The target is a protein from Halomonas containing a LysR-type helix-turn-helix domain, and the sequence here may be just that part of it. The binding site is a largely helical surface next to a short stretch of strand, and the binder is a nanobody.

Target sequence: MSRIPFPPLNTLRAFEAAARLGSFASAAQELSLTPAAVSHRIKELEGRLDIALFVRLPRGVLLTESGRRYYGRLSNVFTQIEQATKELRQQGVDGPLTLSAPHSFIH

Starting nanobody: EVQLVESGGGLVQPGGSLRLSCAASGFTISSYSMAWFRQAPGKEREFVAESFEEDLTTYGASVVGRFTMSRDDSKNTVYLQMNSLRAEDTAVYYCAAGDKYRARRGFDYWGQGTLVTVSS

Residues are numbered sequentially along each chain, not by an antibody scheme. All structures and binding effects described here are computed, not measured.

At the start, the nanobody's CDR2 lies along the target helix bearing R68, R69, Y71, G72 and N76, while CDR3 reaches target G22 and L62 through E65. Each variant is made from the running best, initially this design, and compared with it.

What does the CDR3 substitution A103P do?

Result: The modelled interface improves greatly, and this variant becomes the running best. The alanine only grazed the target, whereas proline packs against target A19, L63 and Y71. Its ring probably fills a nonpolar patch while stiffening the loop. The pose also shifts, with contacts gained and lost elsewhere, so the benefit may not be purely local.

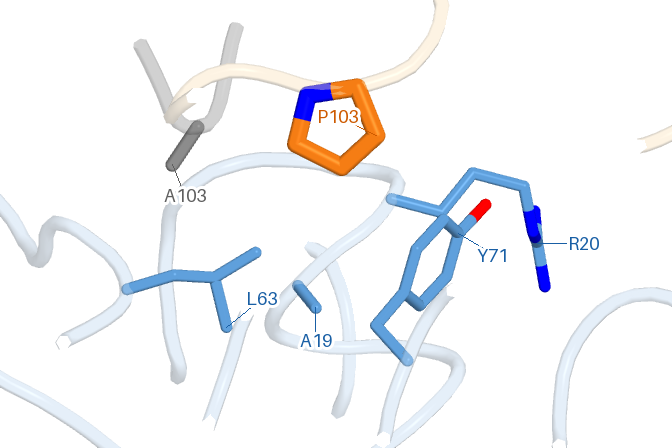
A103P near target A19, R20, L63 and Y71, with the old binder laid onto the new pose, the old side chain gray, the new one orange and target residues blue. Dashes in these pictures mark polar contacts in a single prediction; the discussion ignores those that don't recur across predictions.

What follows from T58R in CDR2 together with R104G in CDR3?

Result: The pair is predicted to be neutral and is not kept. The threonine rested on target G72 and S75, while the longer arginine packs and hydrogen-bonds with Y71 and S75. Glycine at binder 104 removes a positive charge beside target R20 and forms a backbone hydrogen bond with target A19. Losses elsewhere, including binder R105's bond to target A19, may offset these gains.

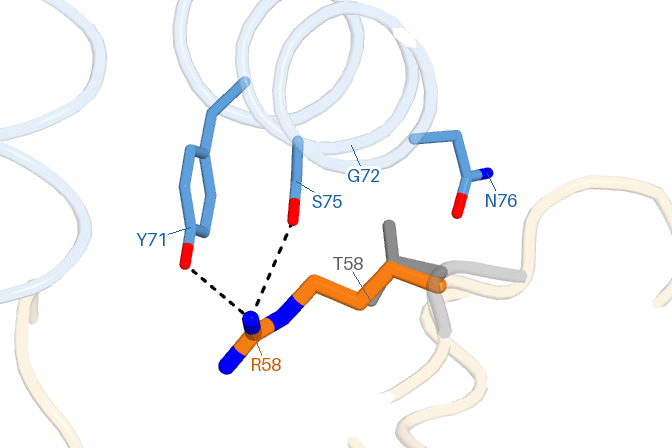
T58R beside target Y71, G72, S75 and N76.

How does Y101K in CDR3 fare?

Result: The modelled interface deteriorates sharply. The tyrosine packed on target T64 and R68 and hydrogen-bonded to E65, but the lysine variant cannot be placed reliably. Lysine lacks the ring's flat surface and would bring positive charge near target R68, either of which could be responsible.

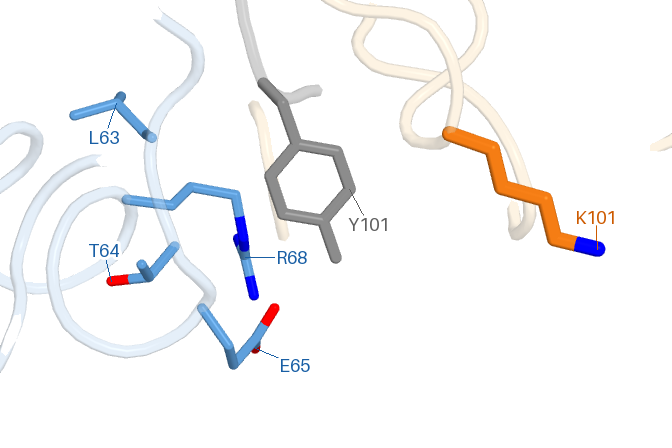
Y101K laid onto the earlier pose, near target L63, T64, E65 and R68.

What if T58R and R104G are joined by R105Q in CDR3?

Result: This combination is predicted to be beneficial, and all three substitutions enter the running best. Binder R58 again engages target Y71 and S75, and binder G104 bonds to the backbone of target A19. Binder R105 had hydrogen-bonded to the backbone of target A19 and R20, whereas glutamine only brushes R20. Since the other two substitutions were neutral together, R105Q makes the difference in this setting, perhaps by removing more positive charge near target R20.

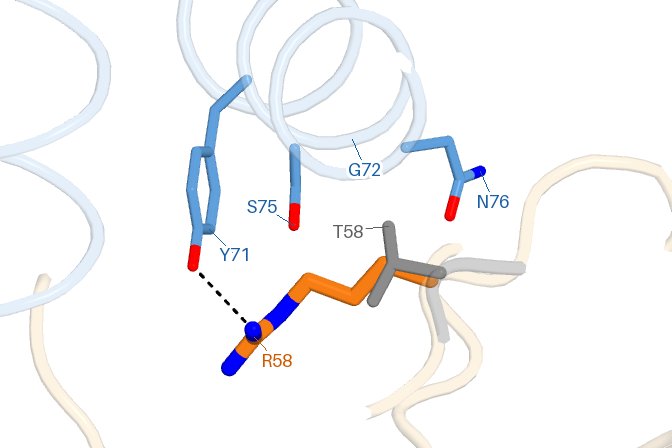
T58R with target Y71, G72, S75 and N76.

What is the effect of P103I?

Result: The modelled interface is essentially unchanged, and proline stays. Isoleucine covers nearly the same target residues, A19, G22, F54, V61 and L63, missing only L62. This suggests that nonpolar bulk matters here more than proline's particular rigidity.

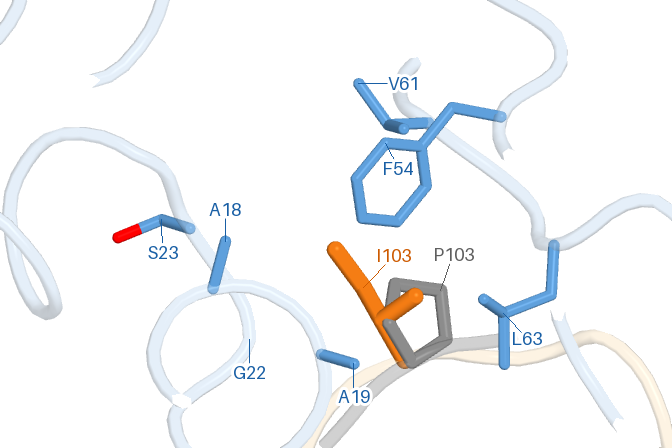
P103I among target A19, G22, F54, V61 and L63.

What happens with Y101A and R102Y in CDR3?

Result: Together they are predicted to be strongly deleterious. Alanine keeps the backbone hydrogen bond to target L63 but gives up the tyrosine's packing and its bond to target E65. The new tyrosine at binder 102 rests on target L62, which the arginine hardly reached, but apparently cannot compensate. Binder G104 also loses its bond to target A19.

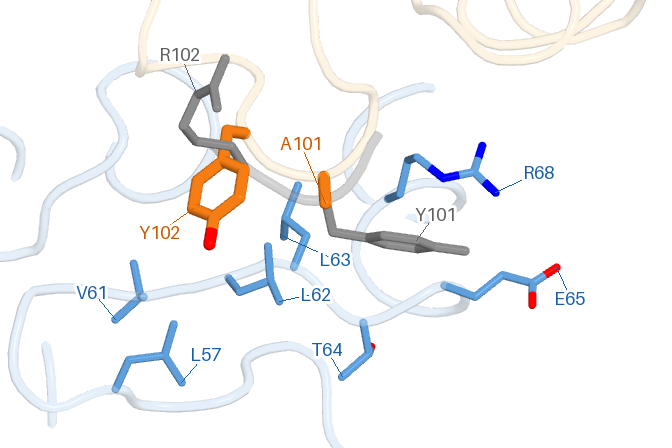
Y101A and R102Y near target L62, L63, T64, E65 and R68.

How does the interface respond to Y101D?

Result: It deteriorates in the model. Aspartate retains the backbone bond to target L63 and forms a salt bridge with target R68, but the ring's packing and the hydrogen bond to target E65 disappear. A charge pair seems a poor trade for that broad contact, particularly with the acidic E65 nearby.

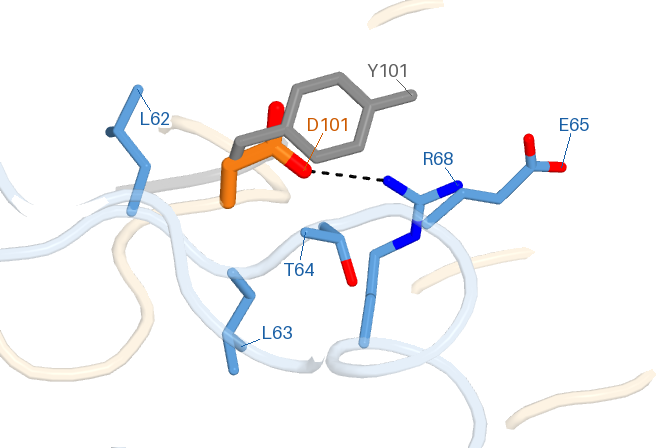
Y101D near target L63, T64, E65 and R68.

What comes of combining F52Y and R58K in CDR2 with P103S?

Result: The predicted effect is severely deleterious, and no dependable pose emerges. The substitutions disturb binder F52's packing on target R68, Y71 and G72, binder R58's hold on target Y71 and S75, and binder P103's nonpolar contacts. A small polar serine probably suits that last patch poorly, but the individual effects cannot be separated.

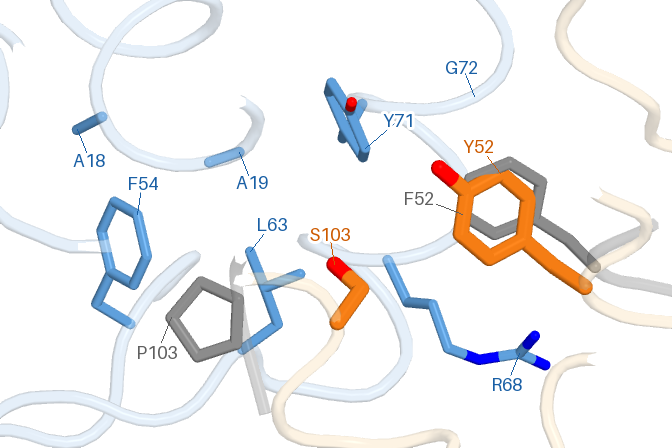
P103S and F52Y laid onto the earlier pose, near target A19, F54, L63, R68, Y71 and G72.

What do Y101W, P103A and G104S do to CDR3?

Result: The modelled interface deteriorates greatly, and the pose shifts. Tryptophan still packs on target E65 and R68 but lacks the tyrosine's hydrogen bond to E65. Alanine makes only glancing contact where proline fitted closely, and serine loses the glycine's backbone bond to target A19. Any of these could contribute.

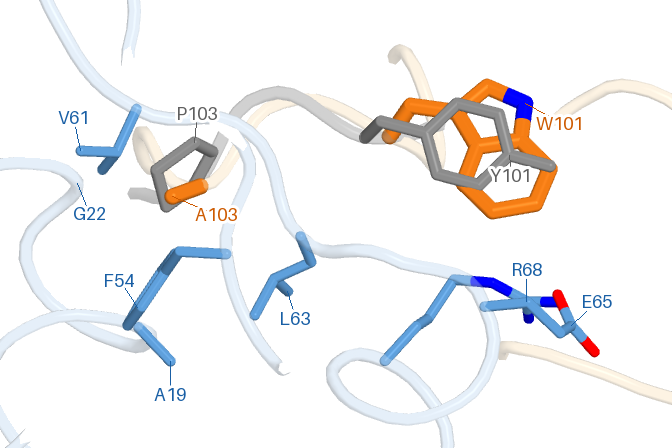
P103A and Y101W near target A19, F54, V61, L63, E65 and R68.

What about S51F in CDR2 with G106D in CDR3?

Result: The modelled interface improves, and both substitutions join the running best. Binder 51 previously had no stable target contact and now hydrogen-bonds to target R68 through its backbone. Binder S33 in CDR1 also gains a bond to R68, while binder 106 makes no lasting contact before or after. The effect may be indirect, through loop shape or overall charge, and neither substitution can be credited alone.

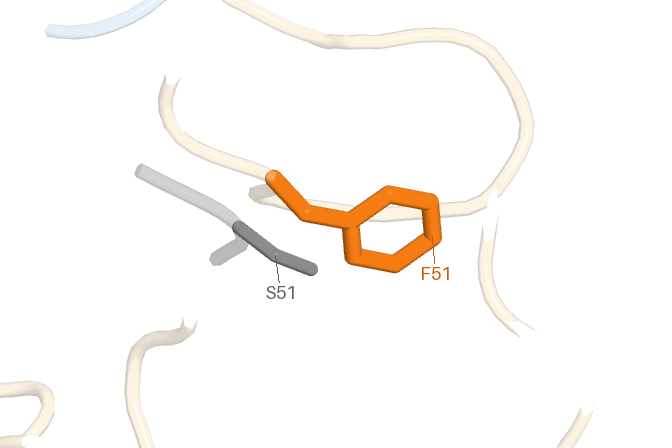
S51F, with no target residue close enough to be drawn.

How do E50Y in CDR2 and R102S fare together?

Result: They are predicted to be highly deleterious, leaving no trustworthy pose. Binder E50 only skimmed target R68 and Y71, and binder R102 only skimmed target L62. Such light contacts do not explain so large a change.

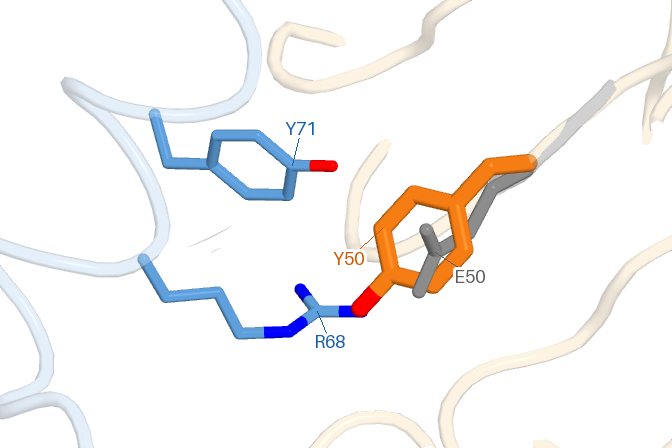
E50Y laid onto the earlier pose, near target R68 and Y71.

What follows from R58K, R102K and G104R?

Result: A large deterioration of the modelled interface follows. Lysine at binder 58 keeps the hydrogen bond to target Y71 but loses the packing on it and the bond to target S75. Binder 102 remains marginal. Arginine at binder 104 loses the backbone bond to target A19 and restores positive charge near target R20, a plausible part of the cost.

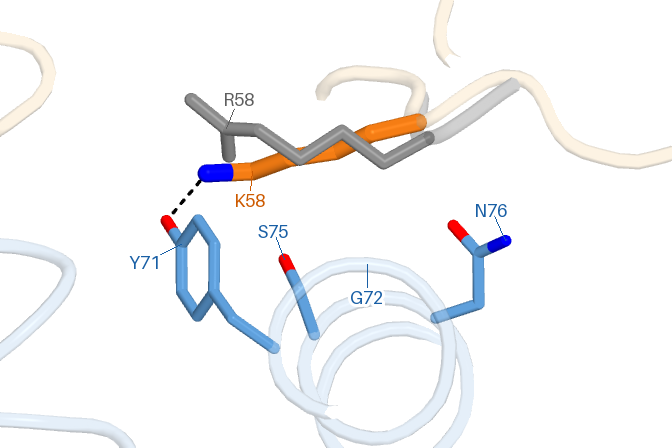
R58K beside target Y71, G72, S75 and N76.

What is the effect of F52Q with G104M?

Result: The pair is predicted to be strongly deleterious. Glutamine still contacts target R68 but abandons Y71 and G72, which the phenyl ring covered. Methionine packs on target R20, and the glycine's bond to target A19 is lost. Binder E53 and D55 gain salt bridges to target arginines, but these appear insufficient to make up the loss.

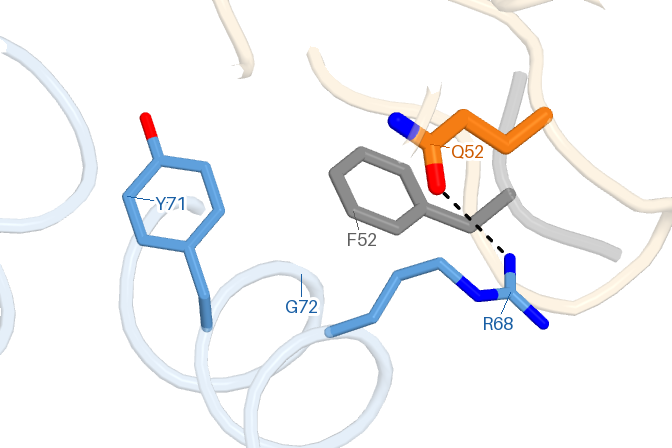
F52Q near target R68, Y71 and G72.

What happens with S33D in CDR1, T57Q in CDR2 and G104W?

Result: The modelled interface again deteriorates sharply. Aspartate turns the serine's hydrogen bond with target R68 into a salt bridge, and glutamine preserves the backbone bond to target N76. Tryptophan packs on target G22, S23 and V61 but forfeits the bond to A19. Binder F51 and K100 also lose backbone bonds to target R68, so the cause may be shared.

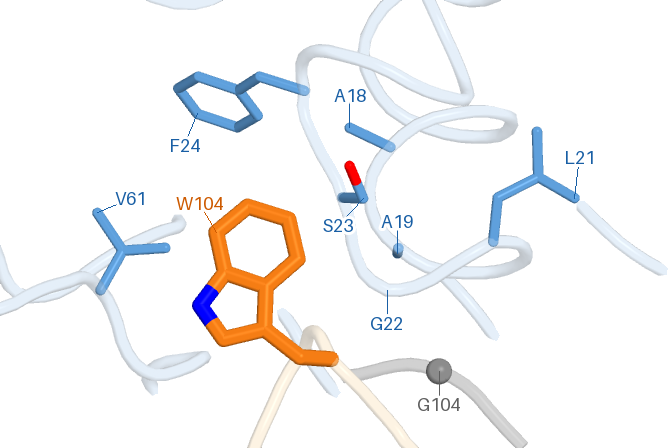
G104W near target A19, L21, G22, S23 and V61.

What does F51Y do?

Result: It is predicted to be neutral, and phenylalanine is retained. Either residue bonds to target R68 through its backbone, so the added hydroxyl has no evident role at the interface.

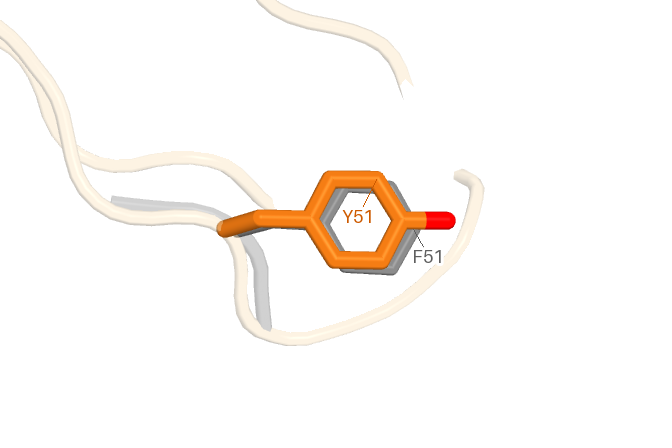
F51Y, with no target residue near enough to be shown.

How does F52Y fare alongside P103I?

Result: The combination is predicted to be deleterious. Tyrosine keeps contact with target R68 and G72 but no longer packs on Y71, and binder S33 and F51 lose their bonds to R68. Isoleucine covers much the same patch as proline. Because P103I was neutral in an earlier background, the extra hydroxyl at binder 52 is the likelier cause.

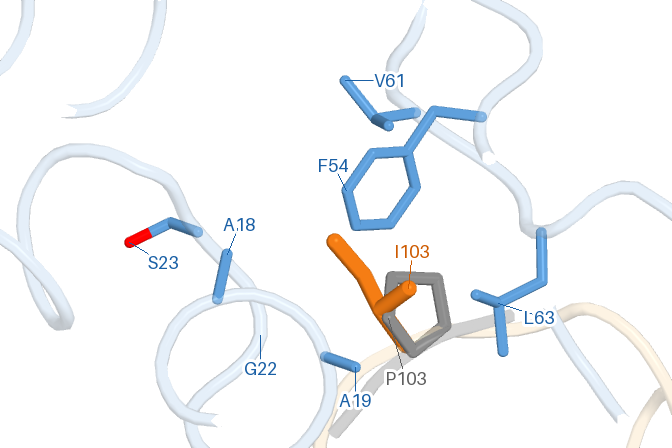
P103I near target A19, G22, F54, V61 and L63.

What is the effect of T57S?

Result: The modelled interface hardly changes, and threonine stays. The hydrogen bond to target N76 comes from the binder's backbone and survives removal of the methyl group.

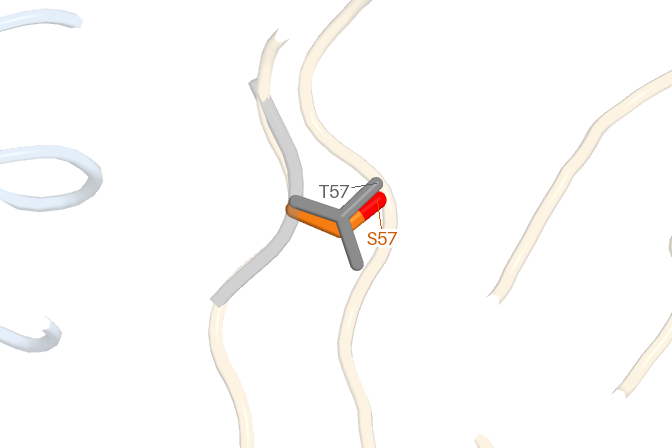
T57S, with no target residue close enough to appear.

What comes of E50R with G104Q?

Result: The prediction is strongly deleterious, with no credible pose. Binder 50 lay at the edge of target R68 and Y71, so reversing its charge could create repulsion with R68. Glutamine replaces the glycine that bonded to target A19. Either substitution, or both, may be responsible.

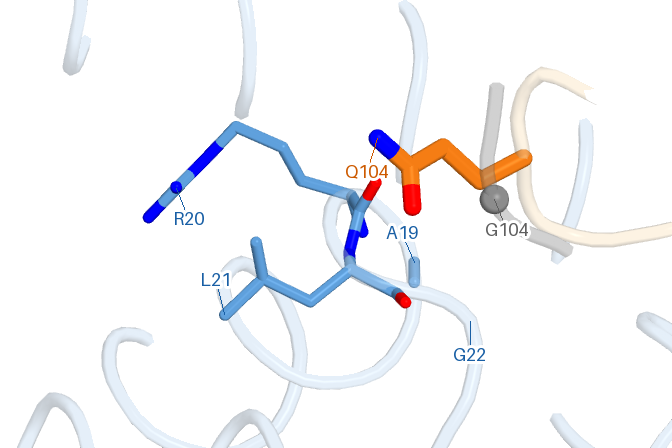
G104Q laid onto the earlier pose, near target A19, R20, L21 and G22.

The best design overall carries S51F, T58R, A103P, R104G, R105Q and G106D. Its interface is predicted with confidence and is greatly improved over the start.

Final nanobody: EVQLVESGGGLVQPGGSLRLSCAASGFTISSYSMAWFRQAPGKEREFVAEFFEEDLTRYGASVVGRFTMSRDDSKNTVYLQMNSLRAEDTAVYYCAAGDKYRPGQDFDYWGQGTLVTVSS

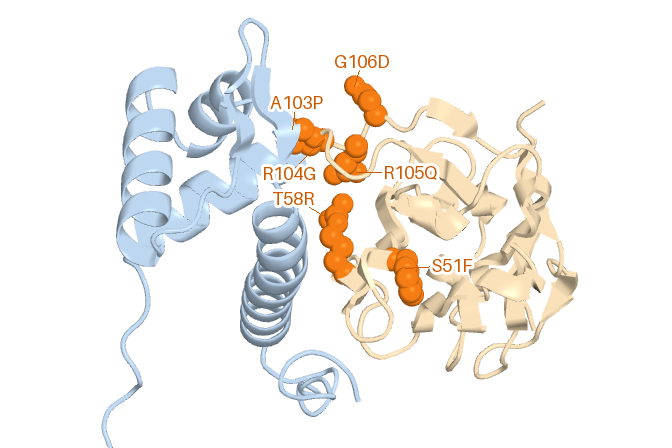
The final complex, with the target pale blue, the binder pale orange and side chains that differ from the start shown as orange spheres.

For this target, the predictions favor a closely fitted CDR3. Binder 101 is best as tyrosine, packing from target L63 to R68 and hydrogen-bonding to E65. Binder 103 suits a nonpolar residue, proline or isoleucine, against target A19, F54 and V61. Glycine is favored at binder 104, where it bonds to the backbone of target A19, although its replacements were only tried alongside other substitutions. Beside it, glutamine at binder 105 does better than arginine.

In CDR2, the predictions favor phenylalanine at binder 52 over target R68, Y71 and G72, and arginine at binder 58 against target Y71 and S75. Binder 51 and 57 bond through their backbones and tolerate the conservative changes tried. The models argue against charged residues at binder 101, small ones at 103, polar ones at 52 and added positive charge near target R20, and they suggest caution in replacing binder E50. Although the site is rich in arginine, new salt bridges do not make up for lost packing and hydrogen bonds in these variants.